A cysteine, flanked by isoleucines and a methionine, lay on the helical face of a Lactococcus lysozyme where a 77-residue minibinder was modelled. All structures and binding outcomes described here were computed, and none has been measured.

Target: MKVGTKGLNLIKEYEGCRLTAYDIGDGMITIGWGHAESKSSTSLVAGVTTWSQAKADAQLVSDLVSYENAVSGFFTRSFNQSQFDALVSFAYNLGGGVFDKYGWSRTASDSWICSQMILYV

Starting binder: MKKKKREKKTLLEKYEEKVEKAKEAIRWIKEAFPDDPEIQKKVLLAMKIFIIKALDKLPKEREKIEKDYEEIKKIIQ

The binder's N-terminal loop reached target Glu15 and Asn93, its first helix laid Trp28 between target Leu10 and Ala86, and its second helix passed target Cys114 and Ile118. Each variant was built on the best design so far, called the working design. Substitutions always refer to the binder.

## Variant 1

Lys2 to Thr with Lys21 to Phe probably made a far weaker binder than the starting design. Lys2 had formed a salt bridge with target Glu15, and Lys21 had rested on target Val121. Threonine lacks lysine's charge and reach, but with no reliable pose, neither substitution could be singled out.

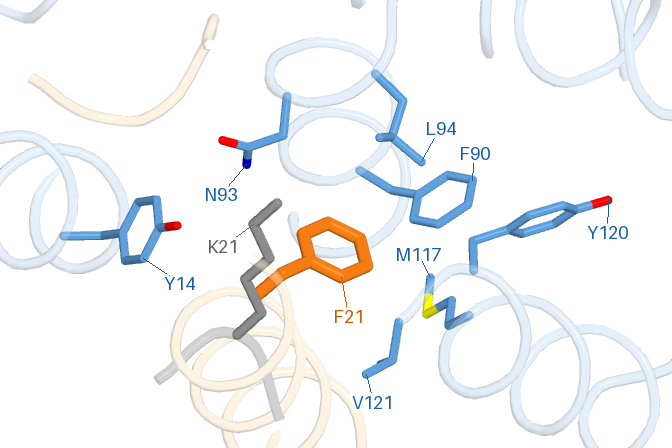
Lys21 to Phe near target Tyr14 and Val121, with the old side chain gray, the new one orange and target residues blue. Only one of the repeated predictions is pictured each time, with dashes for its possible hydrogen bonds; only those that persist from model to model count as bonds in the text.

## Variant 2

Lys4 to Arg with Trp28 to Ala was expected to bind much more weakly. Lys4 had only grazed the target, whereas Trp28 had covered target Gly7, Leu10, Ile11 and Ala86 and hydrogen-bonded to Ser89. No dependable complex emerged, plausibly because nothing compensated for the lost ring.

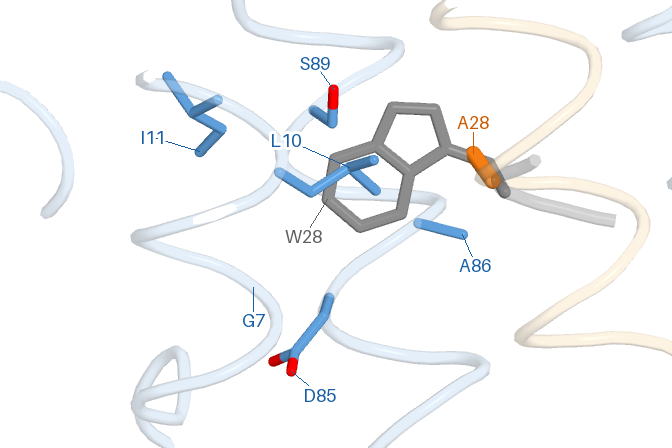
Trp28 to Ala beside target Leu10, Ala86 and Ser89.

## Variant 3

Ala22 to Lys with Ala32 to Pro sharply weakened the predicted interaction. Ala22 had touched target Val121, and the backbone of Ala32 had hydrogen-bonded to target Gln83. Proline may have distorted the first helix, although the pose was too uncertain to tell.

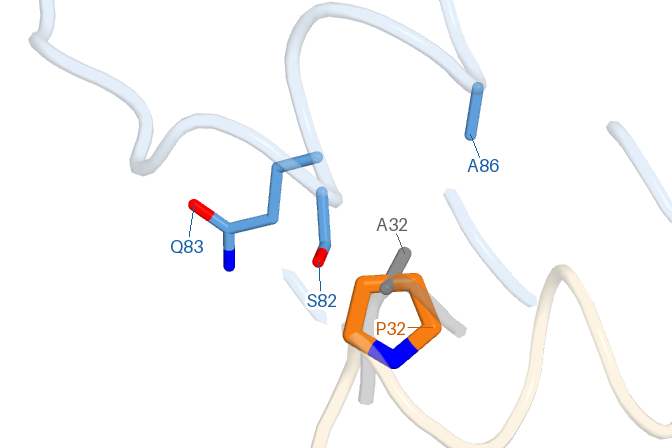
Ala32 to Pro beside target Ser82, Gln83 and Ala86.

## Variant 4

The binder was altered by Lys3 to Arg and Ala22 to Ile, and its modelled grip tightened. Lys3 had merely brushed the target, but arginine lay against target Ile24 and paired with Asp26. Ile22 reached target Ile118 in place of Val121, a good hydrophobic match, while binder Lys18 and Ala25 picked up Val121. Either substitution could have helped, and both entered the working design.

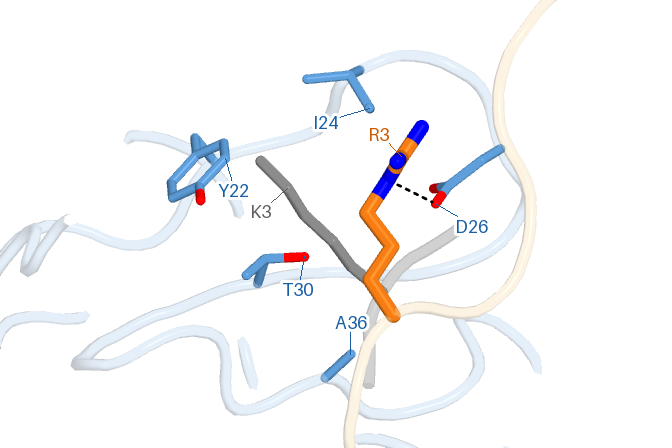
Lys3 to Arg near target Ile24 and Asp26.

## Variant 5

Glu7 to Ile with Glu24 to Asp gave a large predicted loss of affinity. Position 7 had little contact either way, and Asp24 still touched target Tyr14. Binder Arg27, however, lost its contact with target Leu10, its salt bridge to Glu13 and its hydrogen bond to Tyr14. The shorter acid may have supported this neighbor less well.

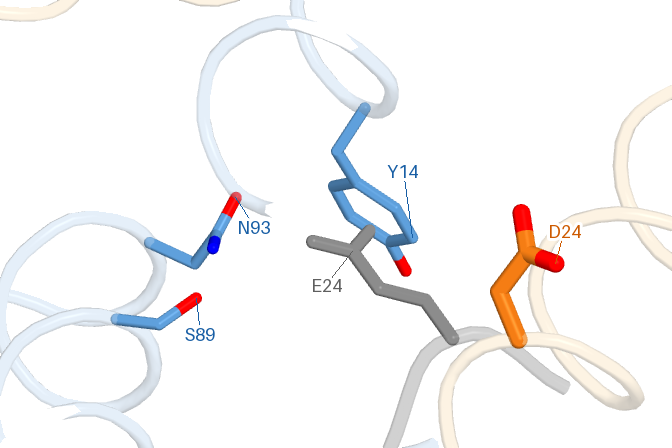
Glu24 to Asp beside target Tyr14.

## Variant 6

Trp28 to Ala with Phe33 to Trp was probably about as good a binder as the working design, which was retained. Ala28 touched only target Ala86. Trp33, just past the first helix, kept phenylalanine's packing on target Gln83, Asp110 and Cys114 and added a hydrogen bond to Asp110. This may have offset the missing ring, though the background also differed from that of variant 2.

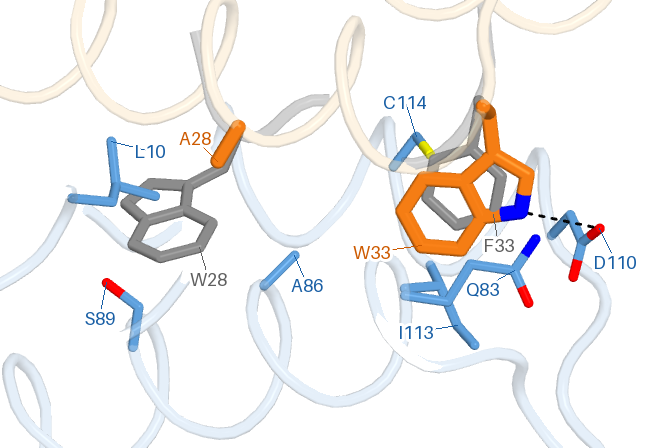
Trp28 to Ala and Phe33 to Trp near target Ala86, Asp110 and Cys114.

## Variant 7

Ile39 to Leu with Val43 to Ile was expected to bind far more weakly. Both original residues, on the second helix, had packed against target Cys114. The replacements were equally hydrophobic, yet gave no trustworthy pose, suggesting that shape mattered here.

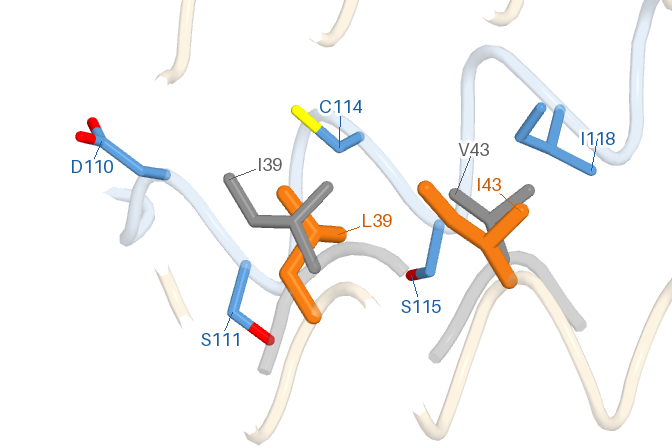
Ile39 to Leu and Val43 to Ile facing target Cys114 and Ile118.

## Variant 8

Ile22 to Lys with Glu31 to Gln greatly weakened the computed interaction. Lys22 traded packing on target Ile118 for hydrogen bonds to the target backbone, and binder Lys18 let go of target Val121. Neutral Gln31 lost the salt bridge to target Lys6. Both variants carrying Lys22 had fared badly, hinting that a charge suited this spot poorly.

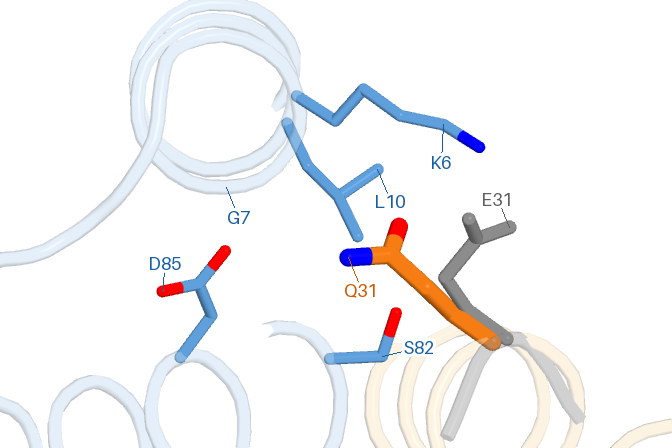
Glu31 to Gln near target Lys6 and Asp85.

## Variant 9

Lys18 to His and Glu24 to Gln loosened the modelled grip considerably. Lys18, in the first helix, had hydrogen-bonded to the backbone of target Leu119 and Val121, which the shorter histidine apparently could not do. Gln24 stayed on target Tyr14, but binder Arg27 lost its hydrogen bond there and binder Trp28 lost some packing.

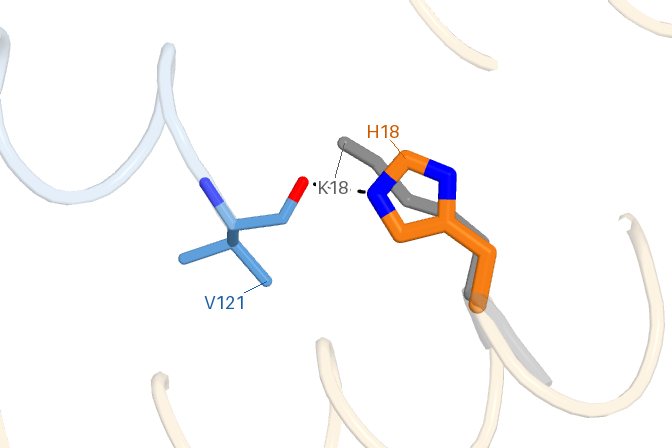
Lys18 to His near target Val121, with the old binder laid onto the new pose.

## Variant 10

Ile29 to Met with Glu31 to Asp brought a steep fall in predicted affinity. Ile29 had spanned target Cys114, Met117 and Ile118, whereas methionine met only Cys114. Asp31 kept the salt bridge to target Lys6 and gained a hydrogen bond to Ser82, so poorer hydrophobic packing seemed the likelier cause. Binder Trp28 also lost its bond to target Ser89.

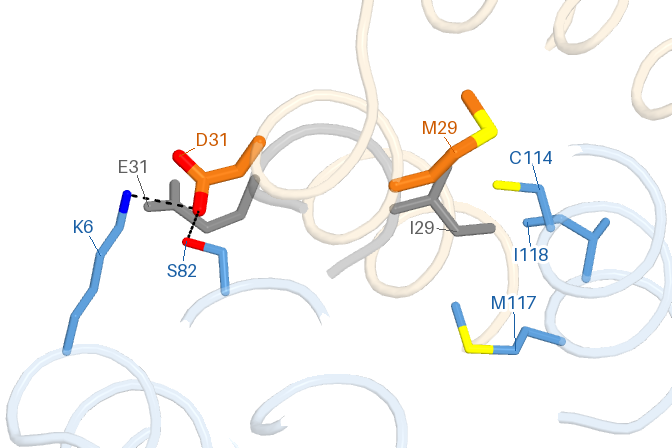
Ile29 to Met and Glu31 to Asp near target Lys6, Ser82, Cys114 and Ile118.

## Variant 11

Trp28 to Leu with Phe33 to Gln probably made a much weaker binder. The two rings had covered the target around Ala86 and Cys114, respectively, and without them no convincing pose was found. Unlike variant 6, this one had no aromatic side chain at either position.

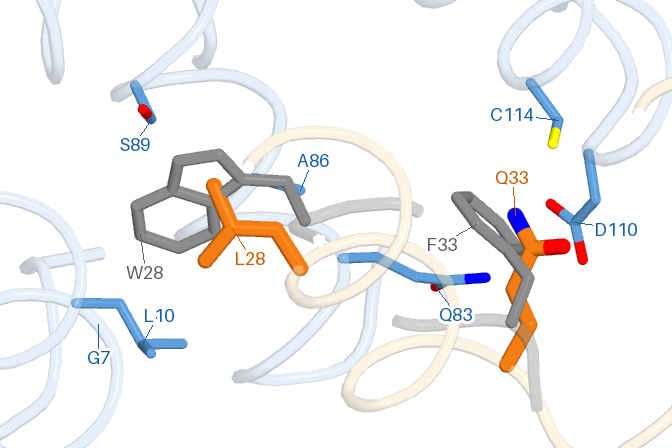
Trp28 to Leu and Phe33 to Gln near target Leu10, Ala86 and Cys114.

## Variant 12

Lys18 to Arg with Phe33 to Trp was expected to bind more strongly. Arg18 kept the packing and backbone hydrogen bond at target Val121, though not the bond to Leu119. Trp33 again added a hydrogen bond to target Asp110, which phenylalanine, lacking a ring NH, cannot donate. That bond was a plausible contributor, but the substitutions were not tested singly. Both joined the working design.

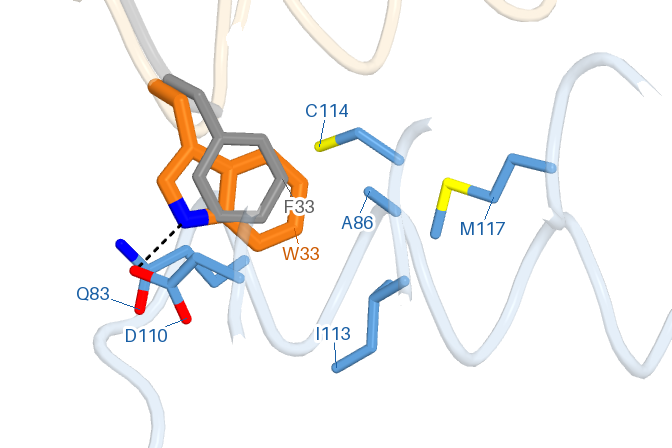
Phe33 to Trp beside target Gln83, Asp110 and Cys114.

## Variant 13

Lys2 to Arg with Lys21 to Leu weakened the predicted interaction. Arg2 preserved the salt bridge to target Glu15 and the hydrogen bond to Asn93, but no longer lay against Tyr92. Leu21 touched target Val121 as lysine had. These small differences did not clearly explain the decline.

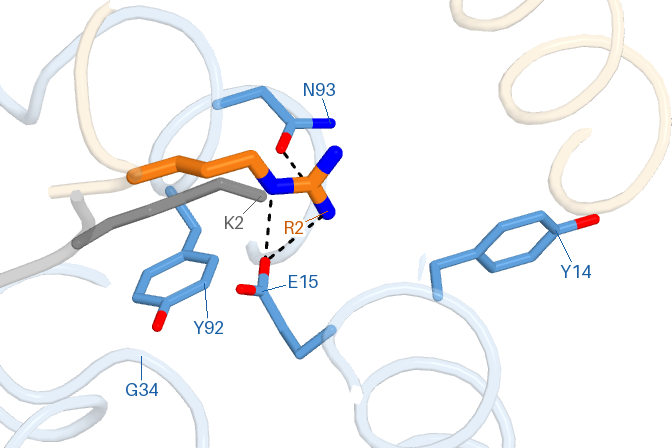
Lys2 to Arg near target Glu15, Tyr92 and Asn93.

## Variant 14

With Glu24 to His and Ala32 to Gly, the modelled grip became far looser. His24 remained on target Tyr14. Gly32 kept the backbone hydrogen bond to target Gln83 but, lacking a methyl group, lost the packing on Ser82 and Gln83. Binder Trp28 also slipped from target Gly7 and Ile11, perhaps because glycine made the helix less firm.

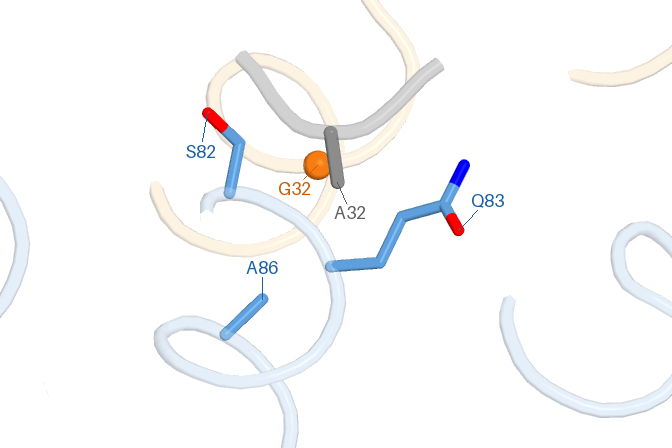
Ala32 to Gly beside target Ser82 and Gln83.

## Variant 15

Ile26 to Thr with Glu31 to Arg left predicted affinity about level and was not adopted. Position 26 only skimmed target Ile118 in either form. Glu31 had by now little contact, whereas Arg31 formed a salt bridge with target Asp85. Binder Arg27 meanwhile lost target Leu10, Glu13 and Tyr14, possibly cancelling any benefit.

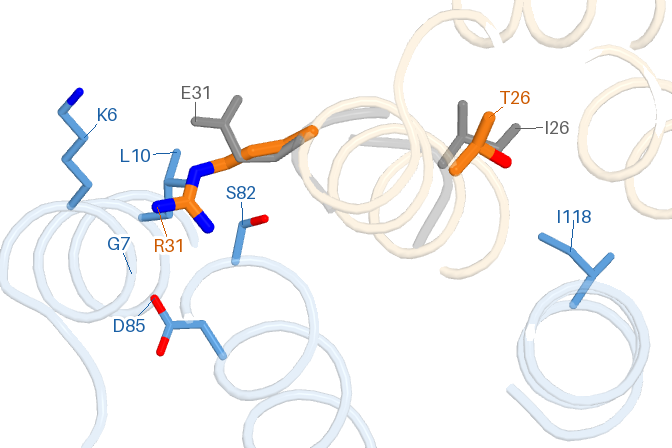
Ile26 to Thr and Glu31 to Arg near target Ile118, Ser82 and Asp85.

## Variant 16

Trp28 to Tyr with Ala32 to Leu was probably a far weaker binder. Tyrosine offered a smaller ring for the surface around target Leu10, and leucine added bulk where alanine had sat close to target Ser82 and Gln83. Either might have spoiled the fit, and no reliable pose was available to decide.

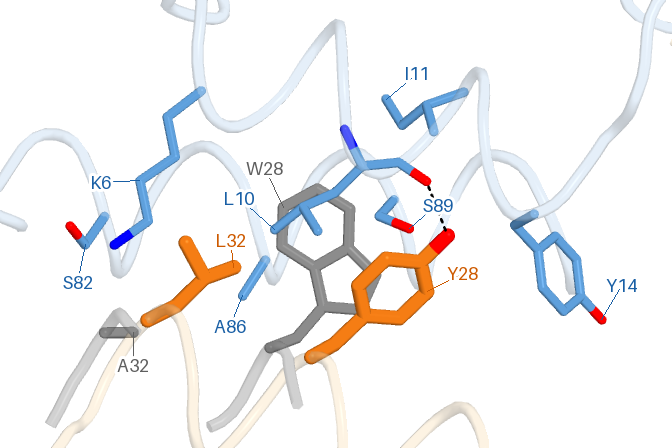
Trp28 to Tyr and Ala32 to Leu near target Leu10, Ser82 and Ala86.

## Variant 17

Glu31 to Arg with Lys42 to Glu was expected to bind on par with the working design, which stood. Arg31 again paired with target Asp85 without a net gain. Position 42, on the second helix, rested on target Ser111 with either charge, suggesting some tolerance there.

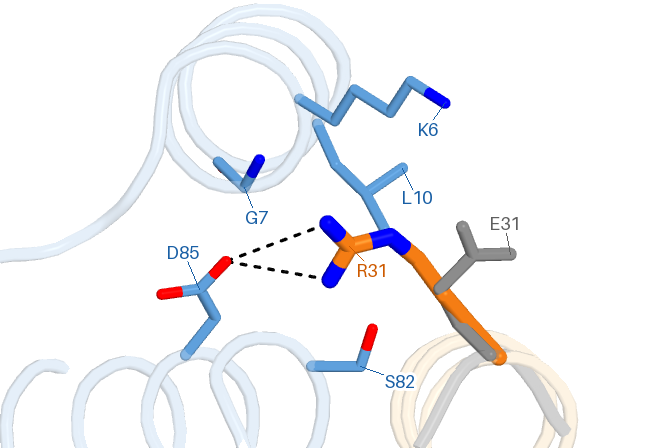
Glu31 to Arg near target Lys6, Ser82 and Asp85.

## Variant 18

Arg3 to Glu with Ala25 to Val left the predicted interaction about unchanged and was not kept. Glu3 gave up arginine's contacts with target Ile24 and Gly34, perhaps repelled by nearby Asp26. Val25 packed against target Met117, Ile118 and Val121, which alanine had scarcely reached. Loss and gain may have balanced.

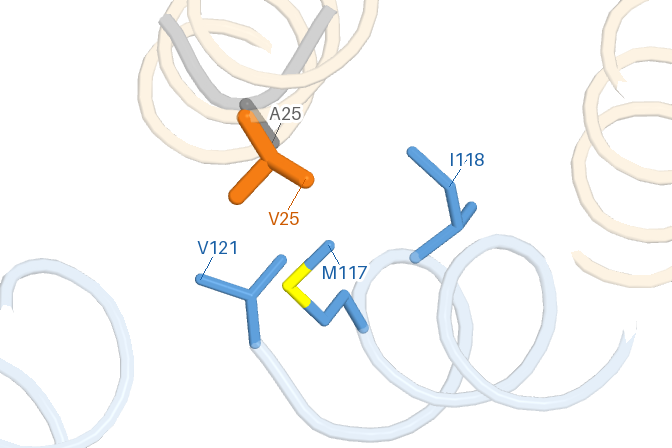
Ala25 to Val beside target Met117, Ile118 and Val121.

## The final design

The best design overall was variant 12, carrying Lys3 to Arg, Lys18 to Arg, Ala22 to Ile and Phe33 to Trp. Its interface was confidently modelled, and its predicted binding was far stronger than that of the starting design.

Final binder: MKRKKREKKTLLEKYEERVEKIKEAIRWIKEAWPDDPEIQKKVLLAMKIFIIKALDKLPKEREKIEKDYEEIKKIIQ

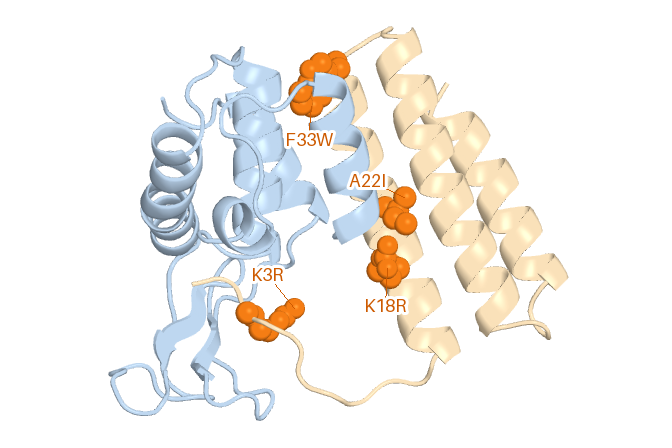
The final complex, with the target pale blue, the binder pale orange and side chains that differ from the start as orange spheres.

## What the target wanted

The predictions favored two tryptophans on the binder, Trp28 between target Leu10 and Ala86 and Trp33 bonded to target Asp110. They also favored branched hydrophobic residues (Ile22, Ile29, Ile39 and Val43) along the target helix bearing Cys114 and Ile118, and a compact Ala32 against target Gln83. Long basic side chains suited the edges: Lys2 at target Glu15, Arg3 near Ile24 and Asp26, Arg27 at Glu13, and Arg18 at the backbone of Val121. Binder Glu24 was best left beside target Tyr14.

Since substitutions came in pairs, the cautions were inferences. The predictions disfavored lysine at binder position 22, histidine at 18, proline, glycine or leucine at 32, reshaping the hydrophobic side chains at 29, 39 and 43, and replacing Trp28, whose loss was tolerated only alongside Trp33.